Redesigning a minibinder for methionine–tRNA ligase

Methionine–tRNA ligase is the enzyme that attaches methionine to its tRNA. The site explored here was a patch of strands and loops with a mix of hydrophobic and basic side chains.

Target sequence: MEEAPVEEKKEEIPTEATYSDFAKLELKVGLVKSAEILEKSEKLLRLTVDFGTEERQVLSGIRKFYSPEDVVGKKFVFVTNLQRRKIMGLESQAMIMAAEDENGIVLLQPEKDITPGSKVC

Starting 90-residue minibinder: GLSEEDYKKFEKLVEEAKKDDITLDIGNGIRVSAQDVFEYVREKLKNEEIDIEDMRDNLEYLEELYNQLSDIQKRIVDHMRIIVERKLSQ

Co-folded model of the target and the binder:
């Protein structure tokens, strides 16, 4: 019985992605309809996010930098097809995208008004 | 069941790990720290609200981060692994 070797080194190409790699991600604009601080973890915000055809519950540990009033009514960029998992008995249905530097994080927004659920890229 | 000694050792390690938390802050898609998960598990153990599936979910997350954890944090994860293994052997 022949065992397959460890995965090909091609999967470890260190510096470049193909467009096909990027296209595996579903990125969408979402409108935050409501936000609340979770009682179980004061570091987490629970967002209700409108993606046009559906709403999702999104959990994110951005409370150090953002309050509920900072995000409600605003549009941000989300990844909507990450494998879901539970952590601390909680599950998030998308990931809000942010940029980070030495001063903290900044959420990413469309530069102009656009329909919730619009595809990013 | 876990022994009272196991719970006390776990609680002590979680408290000692607080000083390390500001160096590891990535919650895979949720943006929580390893310390947040440790304290969550400590509360569940203290209140005897142990759910093996919940423990496995949190352990999987922490194992993905294992090489980035401090020595104290690694000891906590090692303890969690033993707890899960004991529960599965019943």
């Amino acid at each position: 019985m022949e065992e397959a070797p460890v995965e090909e080194k091609k999967e470890e190409i260190p510096t470049e992605a193909t467009y096909s790699d990027f296209a595996k991600l579903e990125l969408k604009v979402g409108l935050v309809k409501s936000a609340e601080i979770l009682e179980k973890s004061e570091k987490l915000l629970r967002l209700t996010v409108d993606f046009g055809t559906e709403e999702r519950q999104v959990l994110s540990g951005i409370r150090k930098f953002y309050s509920p009033e900072d995000v409600v009514g605003k549009k941000f960029v989300f990844v909507t097809n990450l494998q879901r998992r539970k952590i601390m008995g909680l599950e998030s249905q998308a990931m809000i995208m942010a940029a980070e530097d030495e001063n903290g994080i900044v959420l990413l927004q469309p530069e102009k008004d656009i329909t919730p659920g619009s595809k990013v890229c | 069941g876990l022994s009272e000694e196991d719970y006390k050792k776990f609680e002590k390690l979680v408290e000692e790990a607080k000083k390390d938390d500001i160096t590891l802050d990535i919650g895979n898609g949720i943006r929580v720290s390893a310390q947040d998960v440790f304290e969550y598990v400590r509360e569940k153990l203290k209140n005897e609200e142990i759910d093996i599936e919940d423990m496995r979910d949190n352990l999987e997350y922490l194992e993905e981060l294992y090489n980035q954890l401090s020595d104290i944090q690694k000891r906590i994860v090692d303890h969690m692994r033993i707890i899960v293994e004991r529960k599965l052997s019943q």

All structures and binding effects below are model predictions, and experiments might show something different.

At the start, the binder's second strand made backbone hydrogen bonds with target Gly61, while its second and third helices lay against the target stretch from Arg85 to Gly89. Each variant was made from the incumbent, the best design so far.

1. I30W enlarged a second-strand isoleucine that rested against target Leu44, Leu59, Ile87 and Ser92. Predicted binding was about the same, and the incumbent stayed. The tryptophan traded Leu44 for target Leu90 and Glu91, while binder Arg31 lost its backbone bond to target Gly61. Gains and losses may have canceled out.

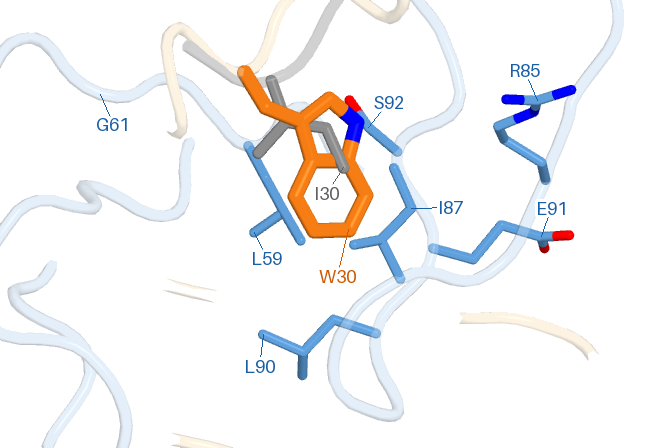
I30W is shown near target Leu59, Ile87 and Ser92, with the old side chain gray, the new one orange and target residues blue. Only one of the repeated predictions is pictured each time, with dashes for its possible hydrogen bonds; a bond that most other predictions lack is treated as absent in the text.

2. R31P, D36S and D54L replaced three polar contacts: Arg31 had bonded to target Gly61, Asp36 in the second helix to target Lys43, and Asp54 in the third to the backbone of target Gly89. The variant was a poorer predicted binder. In a shifted pose, Pro31 touched target Lys43, Leu44 and Gly61, Ser36 met target Met88, and Leu54 had no steady partner. Losing those polar bonds together probably hurt.

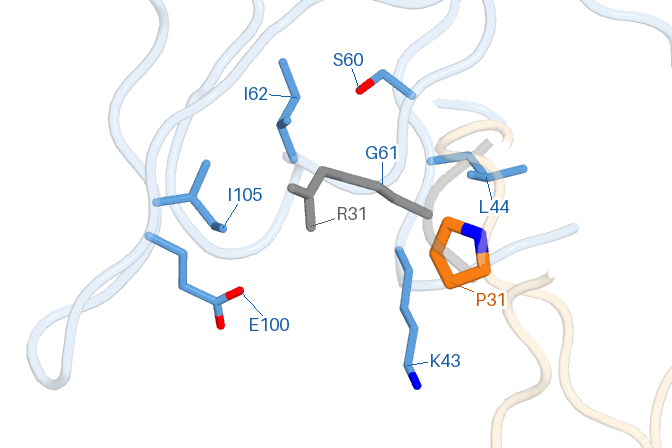
R31P is shown with target Lys43, Leu44 and Gly61.

3. S33P, Y40F and D54N altered a strand serine with no steady contact, a second-helix tyrosine lying on target Met88, and the aspartate bonded to target Gly89. This combination underperformed in silico. Phe40 kept Met88 and Asn54 bonded to the backbone of target Lys86, but the binder moved, losing its Arg31 backbone bond and Asp36 salt bridge. Proline may have strained the strand, though no change was isolated.

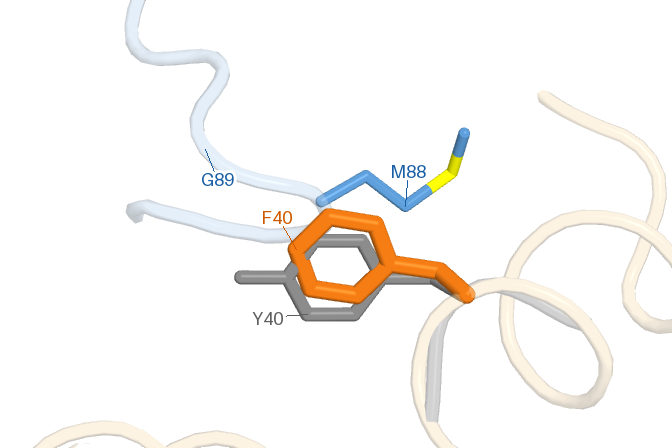
Y40F is shown by target Met88 and Gly89, with the old binder laid onto the new pose.

4. R31P and N58G changed the arginine paired with target Gly61 and a third-helix asparagine bonded to the backbone of target Met88. Predicted binding was weaker. Pro31 lay against target Ser60 and Gly61, Gly58 made no lasting contact, and binder Ile30 and Val37 lost target Leu59 and Met88, respectively. Glycine cannot supply a side-chain bond and may also have loosened the helix.

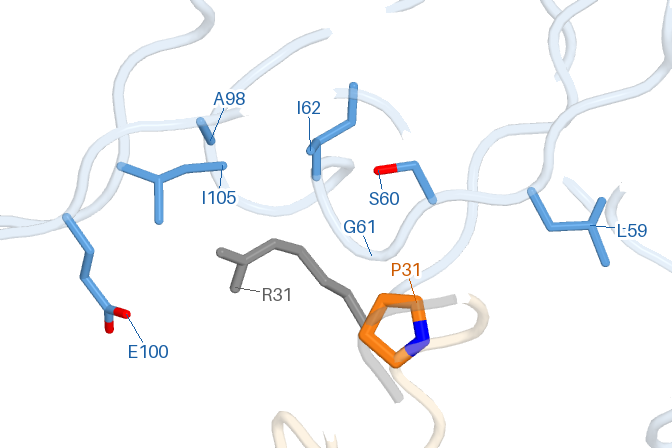
R31P is shown beside target Leu59, Ser60 and Gly61.

5. R31P alone replaced the arginine whose backbone bonded to target Gly61. The change was computed to be roughly neutral and was not kept. The pose shifted, setting the proline against target Leu44 and Gly61. Proline has no backbone NH to donate, but packing apparently compensated. The setbacks in variants 2 and 4 therefore probably depended on the accompanying changes.

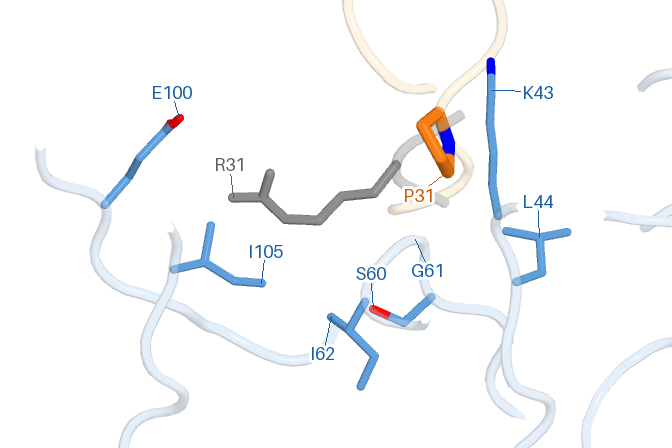
R31P appears with target Lys43, Leu44, Ser60 and Gly61.

6. G29V, D36W and Y40I changed a loop glycine that grazed target Leu59, Ala94 and Met95, the aspartate paired with target Lys43, and the tyrosine on target Met88. The variant was predicted to bind far worse. It could not be placed reliably, so contacts offer no explanation. Valine may have hindered a turn that glycine made easily.

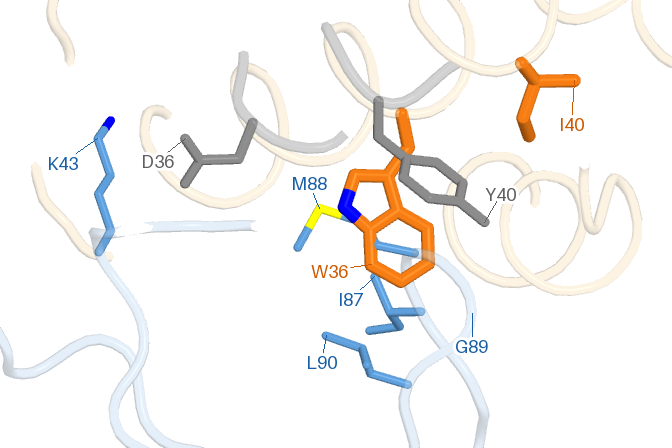
D36W and Y40I are shown near target Lys43 and Met88, with the variant laid onto the earlier pose.

7. D21A and R31D replaced a loop aspartate with no steady target contact and the arginine bonded to target Gly61. The pair was computed to be unfavorable. Neither new residue held a contact, and binder Asp54 lost target Gly89. Aspartate is a poor strand former, which may have undermined the backbone pairing.

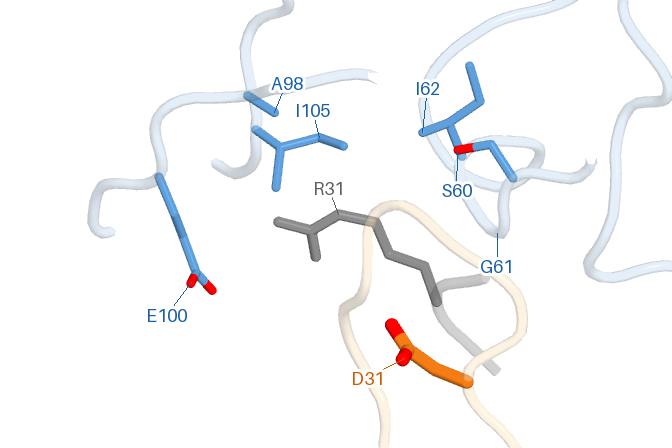
R31D is shown with target Gly61, Ile62 and Glu100.

8. D21E and R31E put glutamate at both the noncontacting loop position and the strand position facing target Gly61. Predicted binding fell below the incumbent's. Neither glutamate engaged the target, and in the shifted pose binder Asp36 and Asp54 lost their bonds. A negative charge at position 31 may be unwelcome near target Glu100.

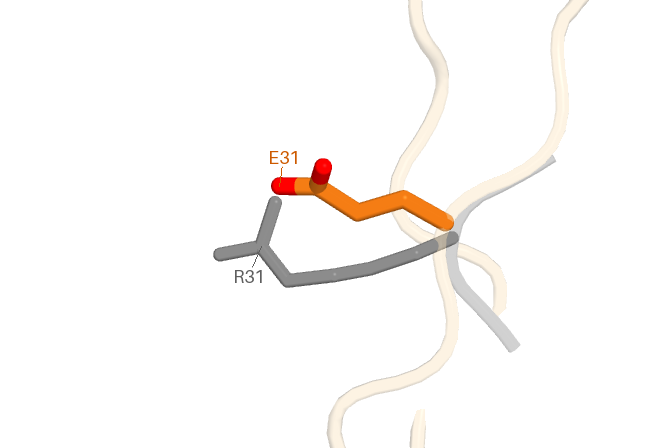
R31E is shown with the old binder laid onto the new pose and no target residue close enough to draw.

9. I30D put a charge in place of the isoleucine nestled among target Leu44, Leu59, Ile87 and Ser92. The result was a poorer predicted binder. The aspartate only brushed Leu59 and Ser92, and the binder shifted, losing its Arg31 backbone bond and Asp36 salt bridge. Since tryptophan was tolerated, this patch seems to care more about hydrophobicity than exact size.

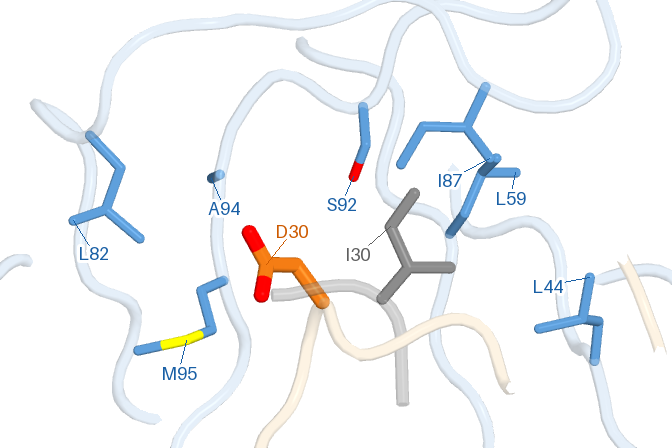
I30D is shown among target Leu44, Leu59, Ile87 and Ser92.

10. D21Y and R31H placed rings at the loop aspartate, which had no target partner, and at the arginine paired with target Gly61. In silico, the variant underperformed. Tyr21 made no steady contact, and His31 touched target Met95 in place of the backbone bond. That may have been a poor trade, although position 21 also changed, as in variants 7 and 8, and could share the blame.

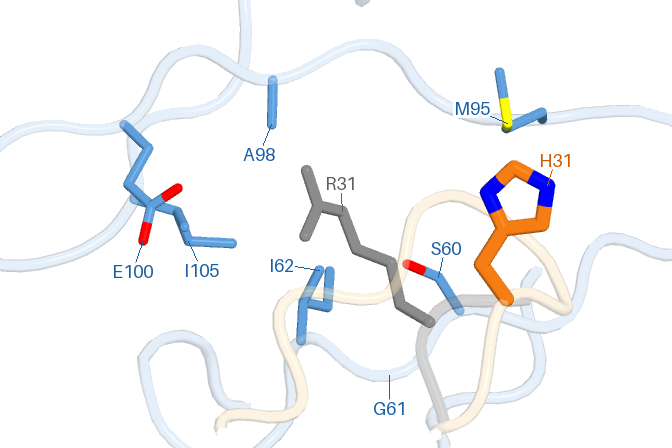
R31H is shown with target Gly61, Met95 and Glu100.

11. R31V, S33D and V37W changed the arginine bonded to target Gly61, the unengaged strand serine, and a second-helix valine on target Met88. The variant was predicted to bind better and became the incumbent. In a new pose, Val31 and Asp33 both pressed against target Lys43, with Asp33 taking over the salt bridge from binder Asp36. Trp37 met target Ile87, and binder Ile26 gained target Arg85 and Ile87. Valine suits strands and aspartate complements lysine, which plausibly helped, but no single change can be credited.

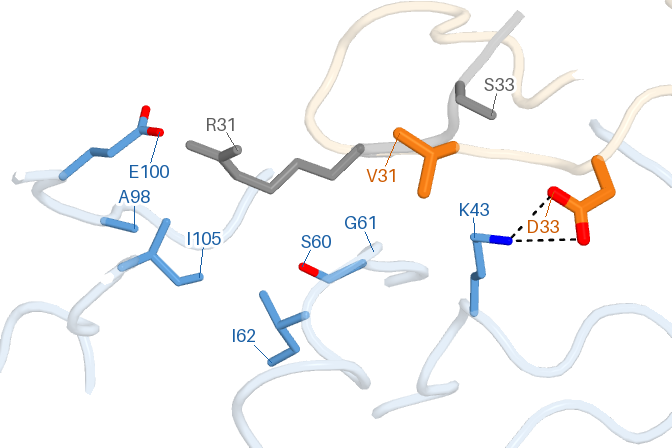
R31V and S33D are shown with target Lys43, Ser60 and Gly61.

12. Y40I removed the tyrosine that now both covered target Met88 and bonded to the backbone of target Gly89. Against the new incumbent, predicted binding was weaker. Ile40 touched target Lys40 and Met88 but made no hydrogen bond. The missing hydroxyl or the loss of a broad ring against methionine could account for this.

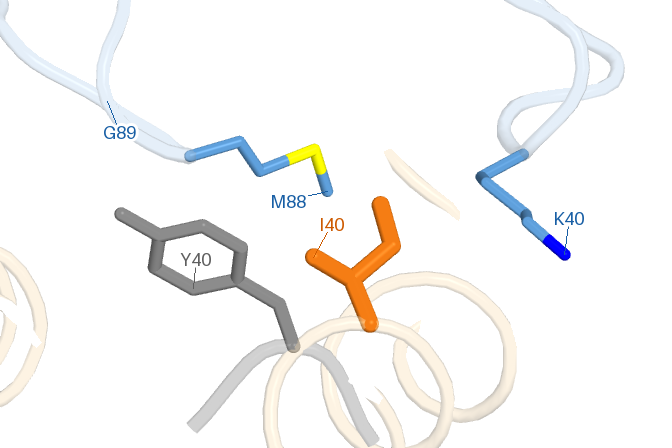
Y40I is shown beside target Lys40, Met88 and Gly89.

13. W37K and Y40E swapped charges in for the aromatic residues lying on target Ile87 and Met88. The pair was computed to be strongly unfavorable. No reliable bound arrangement emerged. A likely reason is that charged groups are costly to strip of water, and this hydrophobic surface offers them little in return.

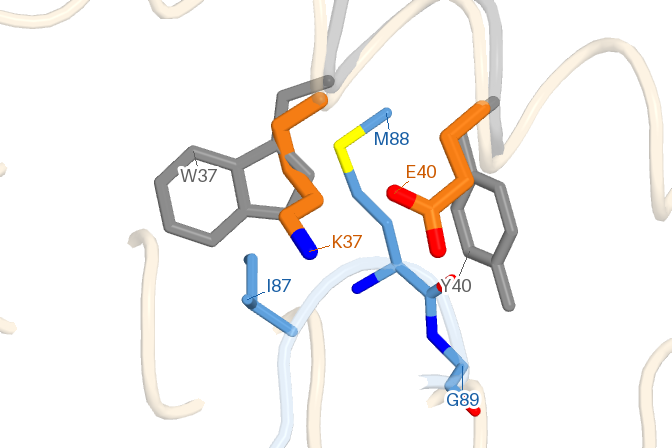
W37K and Y40E are shown near target Ile87, Met88 and Gly89, with the variant laid onto the earlier pose.

14. N28W and V32N replaced a loop asparagine, which touched target Leu82 and Arg85 and bonded to the backbone of target Gln83, and a strand valine that skimmed target Ser41, Ile87 and Met88. This was a far poorer predicted binder, with no trustworthy placement to inspect. Tryptophan may have been too bulky for the loop, or asparagine too polar for the strand.

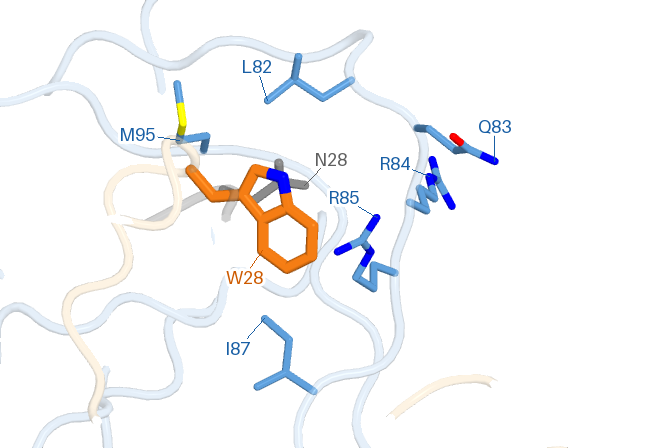
N28W is shown with target Leu82, Gln83 and Arg85.

15. N58D added a charge to the third helix, where the asparagine now made only glancing contact with target Ile87 and Met88. It outperformed the incumbent in silico and was carried forward. Asp58 bonded to the backbone of Met88, and binder Val32 and Trp37 gained target Leu44 and Met88, respectively, although Tyr40 lost its bond to target Gly89. A carboxylate is a strong acceptor for a backbone NH, which probably anchored the helix.

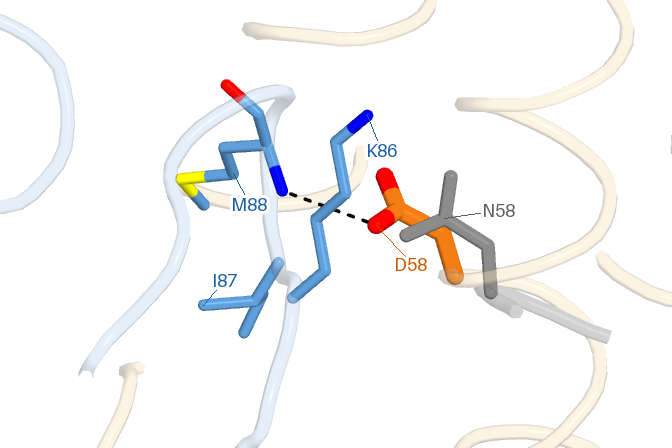
N58D is shown by target Lys86, Ile87 and Met88.

16. W37V and E48G restored valine where tryptophan had touched target Ile87 and Met88, and removed a loop glutamate with no steady target contact. Predicted binding was stronger, and both changes were kept. Val37 lay on Met88, Gly48 stayed unengaged, and binder Asp36 and Asp57 gained target Ser41 and Lys86, respectively. The smaller residue may have let the helices settle, or glycine may have eased the loop.

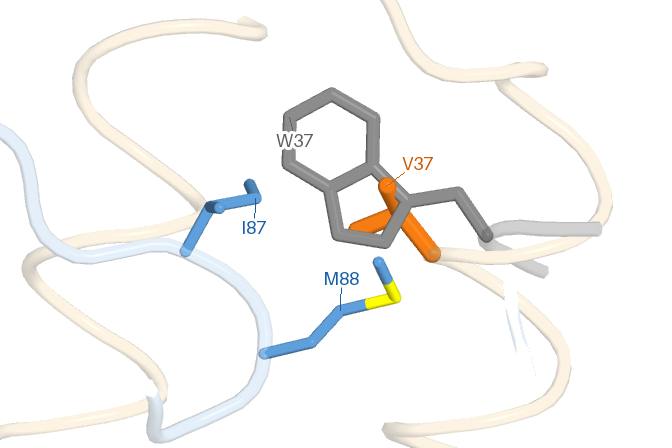
W37V is shown against target Ile87 and Met88.

Variant 16 was the best overall and a far better predicted binder than the start, from which it differed by R31V, S33D, E48G and N58D.

Final sequence: GLSEEDYKKFEKLVEEAKKDDITLDIGNGIVVDAQDVFEYVREKLKNGEIDIEDMRDDLEYLEELYNQLSDIQKRIVDHMRIIVERKLSQ

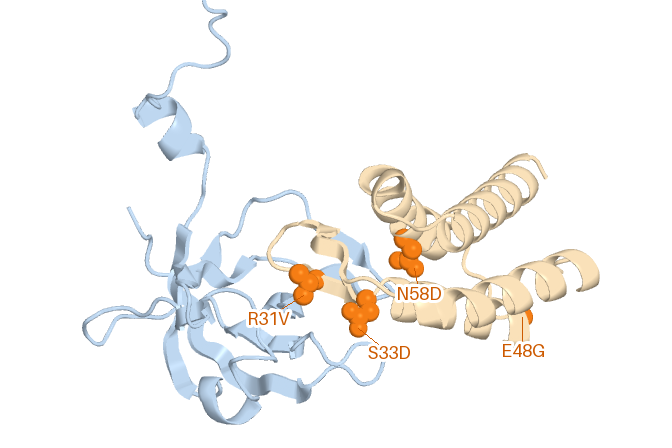
The final complex is shown with the target pale blue, the binder pale orange and side chains that differ from the start as orange spheres.

For this target, the predictions favor a hydrophobic center with an acidic rim. At the center, binder position 30 suits a hydrophobic side chain against target Leu44 and Leu59, while binder Val37 and Tyr40 cover target Met88, and binder Ile26 and Tyr61 cover target Ile87. At the rim, binder Asp33 and Asp54 pair with target Lys43 and Lys86, and binder Asp58 and Asn28 bond to the target backbone at Met88 and Gln83. Position 31 can do without its backbone bond, with valine or proline packing instead.

The predictions argue against aspartate at position 30 and isoleucine at 40. With less certainty, because the changes came in groups, they also disfavor charges at 37 and 40, acids at 31, glycine at 58, a polar residue at 32, and added bulk at 28 and 29.